Designing a minibinder for bis(5'-nucleosyl)-tetraphosphatase

The target is bis(5'-nucleosyl)-tetraphosphatase (symmetrical) from Actinomycetota.

Target sequence: MGVDRQAALTAVRERLSAESAAHSERVAVMAKRIAEAYALDAEEAYLGGLLHDWARDMSGEDLLREARLLGLPVTEADERVPYLLHAPVGARLLRREFPGLSESVLESIATHTCGAPQMSELAMAVFVADSIEPGRTHASASVLRAAVGALPLRELFVRTYADGLRHLVETRRPMHPQTLKTWNWIADGGAFS

Starting minibinder, the first reference: MGEIRVIEVPYRNSKGEPAVLRIEFEDTPEGKRAAIVRFIDLAFEDPGLNAEVFERFLAKLRQ

Structure prediction before any mutation:
């Protein structure tokens, strides 16, 4: 049982703001392109990209409430900065909304903000797509986008992740403990194991 | 050990000034990958190293 692409597109457009839906559609197309370049499941990548921001427009209070009702871990960092919860909360809500979604697609959605140690290549593709879709205007995004197919996916992912960390440091944003775990896994060479 | 190659690509830096990208690398699959990584790392510090310059660099790398 798969998920009908058109039904998912309609649901995203109904659920999200016009701006967030347009971003999600650009990520879907970019994730599919990345999957094609690296011989991954292009349909799963498309769906991961399309649905990745399902909980994007939820308030911080609603995200915390839903995470607790769903039995998700809620750290002190999440209580201070709940917006990152939209990744794992979104994945859990989508499991119920679209029972035909594969665990691989749900994983890619759950990890699209902070990543995770041992994340799959499908999850890497969705992460990269979110960072480099054509609406991203910063200069590093354009070079990373041009590098699709020119580097192995895992190299592209590591460079994309590092770019995101540099942005966090430059803008003095809080670092979630999950982000530190993912980066330490990368630093230990885990993305290439 | 492979032959050492040098690629030079003229470009305009972030201040709009003429500049030349210069990357030395070993002519092996591993050395070519390292050269691409080197370009990306330099581009993080210099927005003048954009996608158009990258494509010209890649064209030379593939020769």
């Amino acid at each position: 049982m798969g998920v009908d692409r058109q039904a998912a597109l309609t649901a995203v457009r109904e659920r999200l703001s016009a701006e967030s839906a347009a971003h999600s559609e650009r990520v879907a197309v970019m994730a599919k392109r990345i999957a094609e370049a690296y011989a991954l499941d292009a349909e799963e990548a498309y769906l991961g990209g399309l649905l990745h921001d399902w909980a994007r427009d939820m308030s911080g209070e609603d995200l915390l409430r839903e995470a607790r009702l769903l039995g998700l871990p809620v750290t002190e960092a999440d209580e201070r900065v709940p917006y990152l919860l939209h990744a794992p909360v979104g994945a859990r809500l989508l499991r119920r909304e679209f029972p035909g979604l594969s665990e691989s697609v749900l994983e890619s959605i759950a990890t699209h903000t902070c990543g995770a140690p041992q994340m799959s290549e499908l999850a890497m593709a969705v992460f990269v797509a979110d960072s480099i879709e054509p609406g991203r205007t910063h200069a590093s995004a354009s070079v990373l986008r041009a590098a699709v197919g020119a580097l192995p996916l895992r190299e592209l992912f590591v460079r994309t992740y590092a770019d995101g960390l540099r942005h966090l440091v430059e803008t003095r944003r809080p670092m979630h403990p999950q982000t530190l775990k993912t980066w330490n896994w990368i630093a230990d060479g885990g993305a290439f194991s | 050990m492979g032959e050492i190659r040098v690629i030079e690509v003229p470009y305009r830096n972030s201040k709009g000034e003429p500049a030349v990208l210069r990357i030395e690398f070993e002519d092996t699959p591993e050395g070519k990958r390292a050269a691409i990584v080197r370009f990306i790392d330099l581009a993080f510090e210099d927005p003048g190293l954009n996608a158009e310059v990258f494509e010209r660099f890649l064209a030379k790398l593939r020769q």

All structures here are computer models, and every effect on binding is predicted from them rather than measured.

What does I36V/F44D do in the binder's first helix, where I36 rests against target A150 and L151, and F44 against target S140, L144, D163 and R166?

Prediction: The mutant is expected to be a weaker binder, so the reference stays. It has no reliable modelled position on the target. Both edits remove nonpolar surface, and D44 might be repelled by target D163, but their effects cannot be separated.

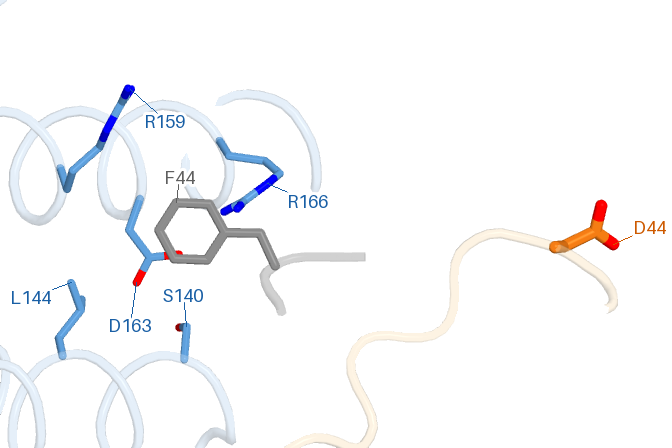
F44D overlaid on the reference pose near target S140, L144, R159, D163 and R166, with the old side chain gray, the new one orange and target residues blue. These views use one predicted model apiece and draw its polar contacts as dashes; the description keeps to bonds found in a majority of the models.

How does R33M/F54W fare? Binder R33, in the first helix, touches target P152, while F54, in the second, lies against target V143, A146 and A147.

Prediction: Predicted binding is weaker, and neither edit is kept. The placement of the binder is uncertain. Tryptophan may be too bulky for this patch, though the methionine could also contribute.

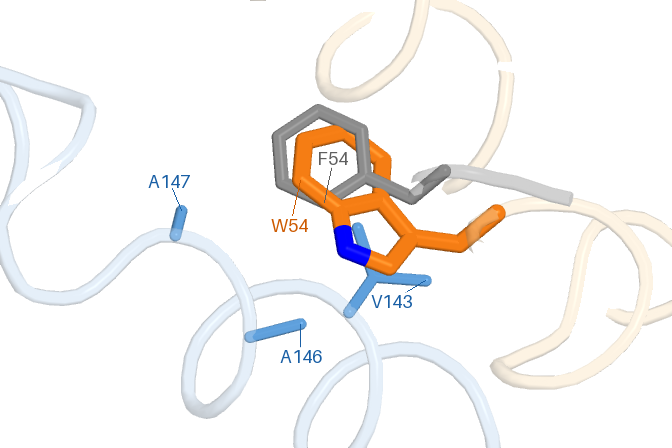
F54W beside target V143, A146 and A147.

What about D41Y/N50W? D41, in the binder's first helix, forms a salt bridge with target R159, and its loop residue N50 grazes target V143.

Prediction: The pair brings a predicted loss and is dropped. No dependable complex emerges, so the missing charge pair and the bulk of two added aromatic side chains remain only possible causes.

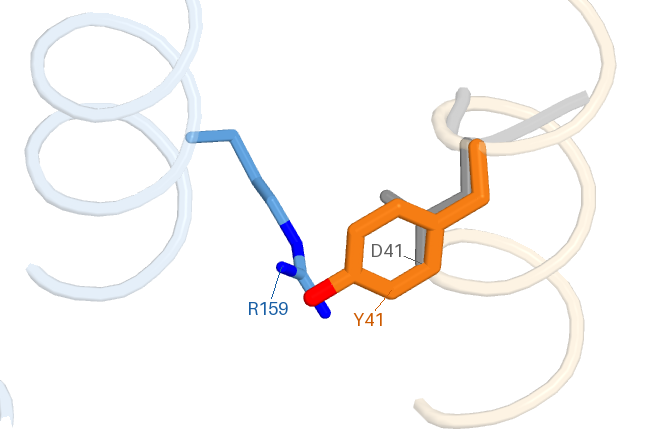
D41Y overlaid on the reference pose, with target R159.

What follows from A43H/F44Y? These neighbours sit in the binder's first helix, A43 against target V143, and F44 against target S140, L144, D163 and R166.

Prediction: There is a large predicted gain, and this mutant becomes the reference. H43 keeps target V143 and also reaches A139 and S140. Y44 gives up target L144 but retains S140 and R166, and hydrogen-bonds to D163. Wider coverage by histidine and a hydroxyl suited to an acidic partner may both help.

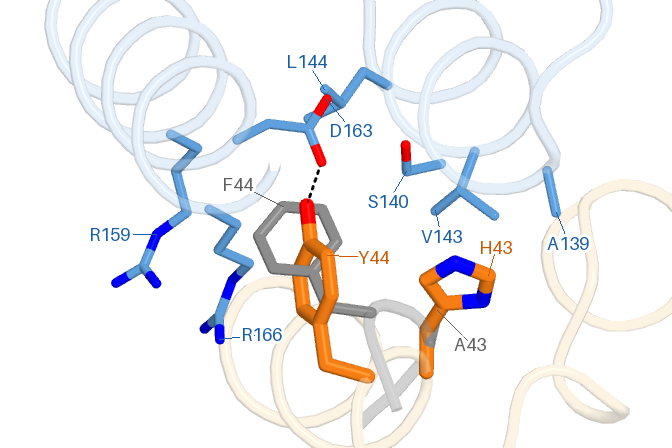
A43H/F44Y among target A139, S140, V143, L144, R159, D163 and R166.

Does R33T matter, given that this first-helix arginine of the binder leans on target P152?

Prediction: The edit is predicted to strengthen binding and joins the reference. T33 still touches target P152, so the contacts do not explain the gain. Perhaps a short side chain gives up less freedom of motion to make the same contact.

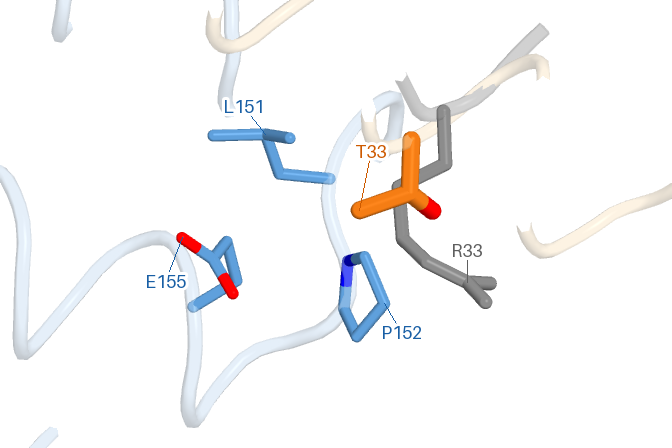
R33T with target L151, P152 and E155.

What happens with E55F, at a glutamate in the binder's second helix that only brushes target A146?

Prediction: Predicted binding is weaker, and E55 stays. The phenylalanine sits more fully against target A146, so added contact alone is not enough. The ring may remain largely exposed, or the glutamate's charge may be useful.

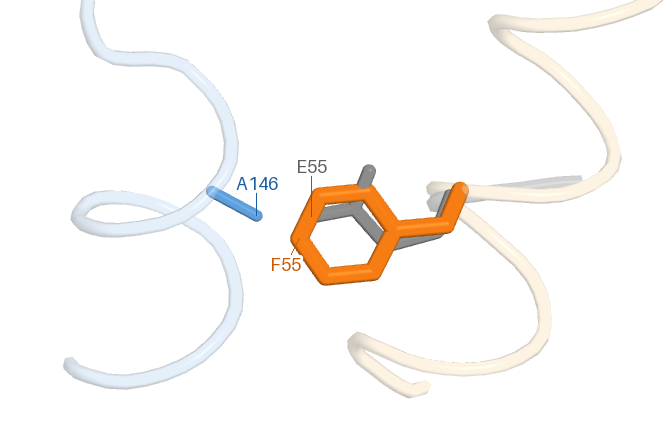
E55F next to target A146.

How does H43E/Y44Q compare? In the binder's first helix, H43 covers target A139, S140 and V143, while Y44 touches target S140 and R166 and hydrogen-bonds to D163.

Prediction: This mutant is expected to be a much weaker binder and is set aside. It cannot be placed with confidence. Losing both rings probably strips away packing surface, and the added negative charge may suit the patch poorly.

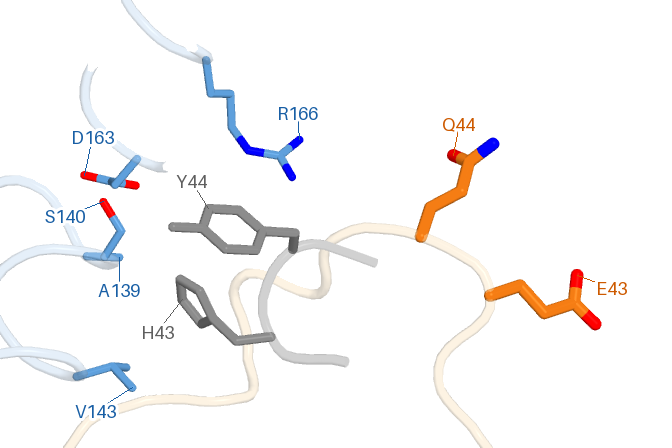
H43E/Y44Q overlaid on the reference pose, with target A139, S140, V143, D163 and R166.

What is the effect of V37N/F54M? Binder V37, in the first helix, meets target E155 and R159, and F54, in the second, meets target V143, A146 and A147.

Prediction: A predicted gain makes this the new reference. N37 hydrogen-bonds to target E155, while M54 keeps only target A146. Elsewhere, binder T33 picks up target E155, and binder I40 picks up target R159. A neutral amide plausibly suits these charged neighbours better than valine does, although flexible methionine may share the credit.

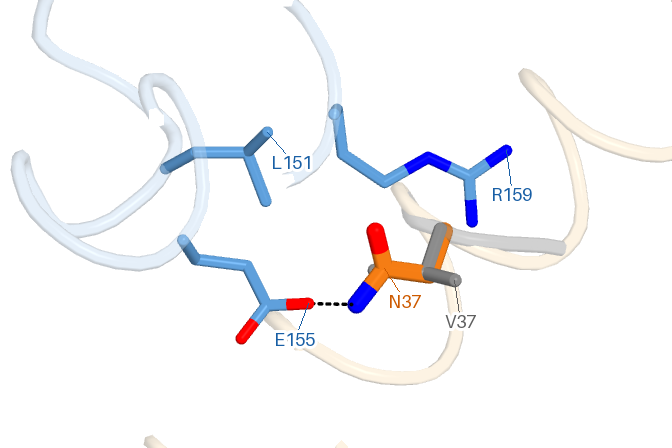
V37N with target L151, E155 and R159.

And N50S, which shortens a binder loop residue in marginal contact with target V143?

Prediction: Predicted binding is essentially unchanged, and the reference keeps N50. Serine skims target V143 just as lightly, which suggests that the amide adds little to the interface.

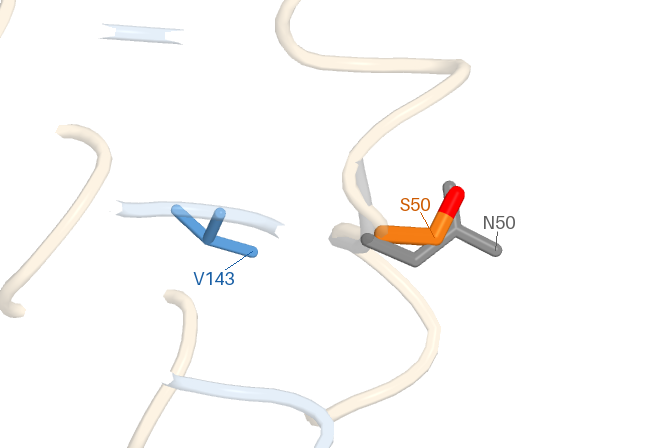
N50S near target V143.

What comes of F39V/N50L? Both binder residues face target V143, with F39 pressing on it from the first helix and N50 just reaching it from the loop.

Prediction: The edits are predicted to weaken binding and are not carried forward. V39 has no consistent contact with the target, and L50 gains nothing over asparagine. The lost ring is a likely cause, though no mutant tests it alone.

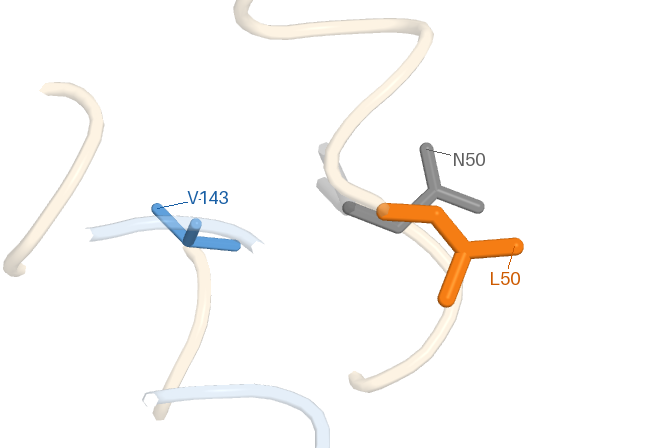
N50L near target V143.

Where does N37F/A51L lead? In the binder's first helix N37 hydrogen-bonds to target E155, and in its second A51 sits against target S142.

Prediction: The result is a large predicted loss, leaving the reference as it is. The models give no trustworthy arrangement of the complex. Phenylalanine cannot make the amide's hydrogen bond, and leucine may crowd a spot where alanine fits.

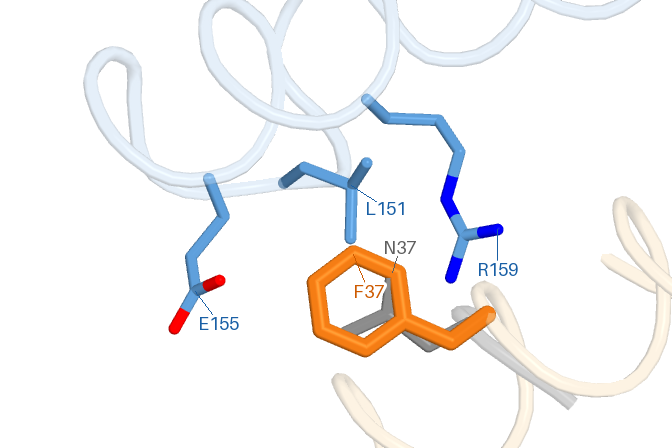
N37F with target L151, E155 and R159.

What does I40D/L49F change? Binder I40, in the first helix, lies along target R159, and binder L49, in the loop, has only glancing contact with target V143.

Prediction: Predicted binding is far weaker, and both edits are discarded. How this mutant would sit is unclear. Aspartate can pair with arginine, but here it may bring charge into a partly nonpolar site. The loop edit could add to the cost.

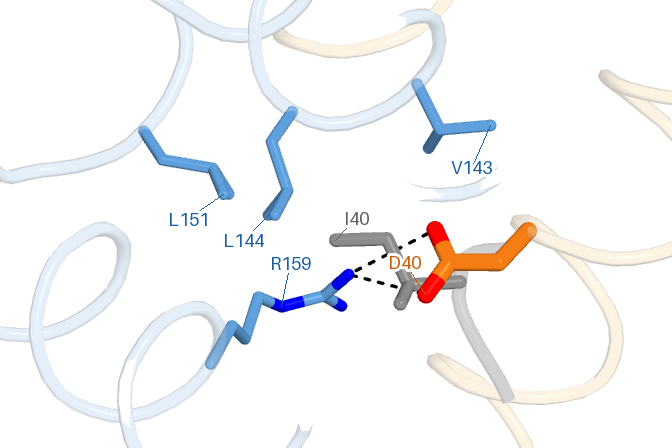
I40D among target V143, L144, L151 and R159.

How does the single edit L49Y fare, at the binder loop leucine that grazes target V143?

Prediction: It gives a predicted loss, so L49 remains. Tyrosine hardly reaches target V143 either, and binder N37 gains a hydrogen bond to target R159. These contacts do not account for the outcome, but the loop may accommodate a ring poorly.

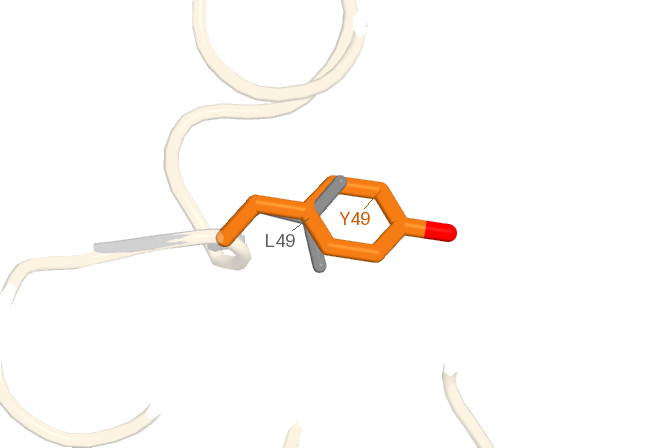
L49Y, with no target residue near enough to draw.

What if that loop leucine, with its light touch on target V143, is edited by L49M?

Prediction: The mutant is expected to bind about as well as the reference, which is retained. Methionine makes the same faint contact. A flexible nonpolar chain of similar size seems easier to tolerate here than tyrosine.

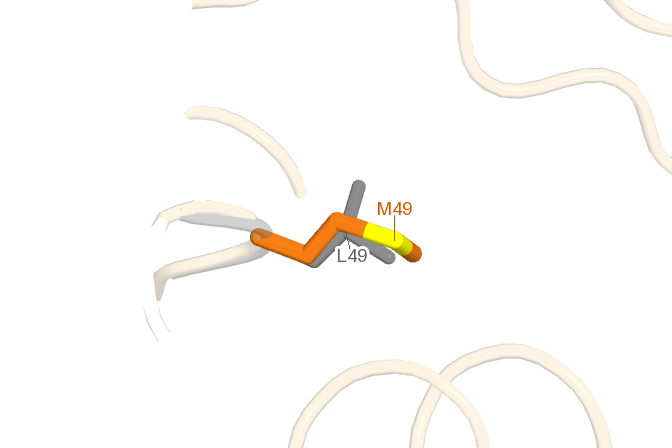
L49M, with no target residue within drawing range.

What does N37D/M54F do? Binder N37, in the first helix, hydrogen-bonds to target E155, and M54, in the second, rests on target A146.

Prediction: The pair is predicted to weaken binding greatly and is not adopted. F54 again spans target V143, A146 and A147. D37 lies against target R159, forming a salt bridge and a backbone hydrogen bond, but its charge sits close to target E155. Since an earlier reference also carries F54, repulsion between the two acids plausibly explains part of the loss, despite the new bonds.

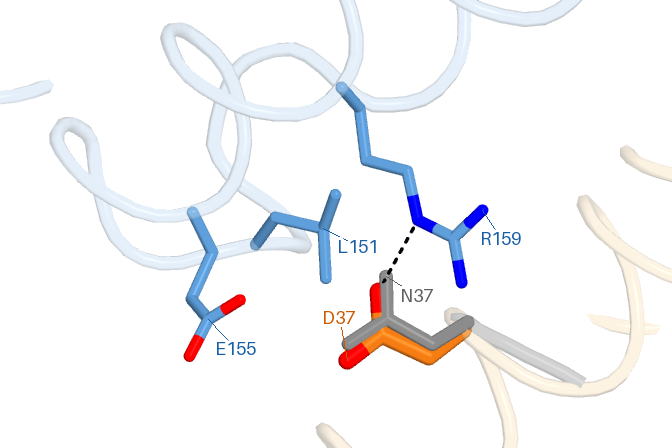
N37D with target L151, E155 and R159.

The best design overall carries R33T/V37N/A43H/F44Y/F54M. Its interface is modelled with confidence, and it is expected to be a much stronger binder than the start.

Final sequence: MGEIRVIEVPYRNSKGEPAVLRIEFEDTPEGKTAAINRFIDLHYEDPGLNAEVMERFLAKLRQ

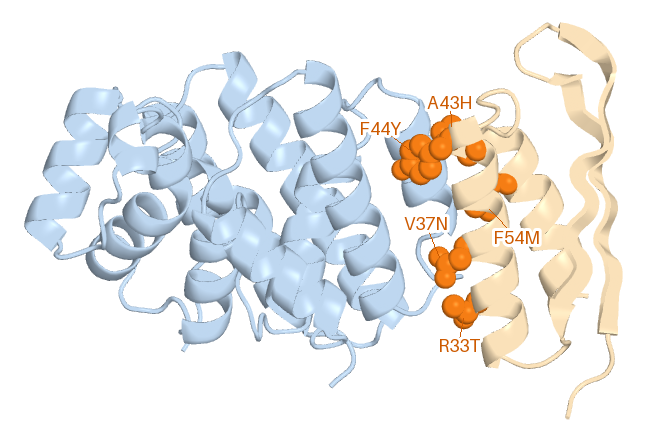
The final complex, with the target pale blue, the binder pale orange and side chains that differ from the start as orange spheres.

What does this target want from a binder? The predictions favor a first helix that carries most of the interface, above all with the polar rings H43 and Y44, tested only as a pair. Histidine covers target A139, S140 and V143, and tyrosine hydrogen-bonds to target D163. The favored helix also offers a short T33 to target P152, a neutral N37 to target E155 and an acidic D41 to target R159. It keeps nonpolar side chains too: I36 on target A150 and L151, F39 on target V143, and I40 along target R159.

From the second helix, the best model places a small A51 on target S142, M54 and E55 on target A146, and L58 on target A150. The binder's loop tolerates L49M or N50S without predicted benefit. The predictions disfavor tyrosine at binder position 49 and phenylalanine at 55. With less certainty, because the edits come in pairs, they also argue against acids at 37, 40, 43 or 44, trimming I36 or F39, replacing D41, and bulkier side chains at 37, 50, 51 or 54.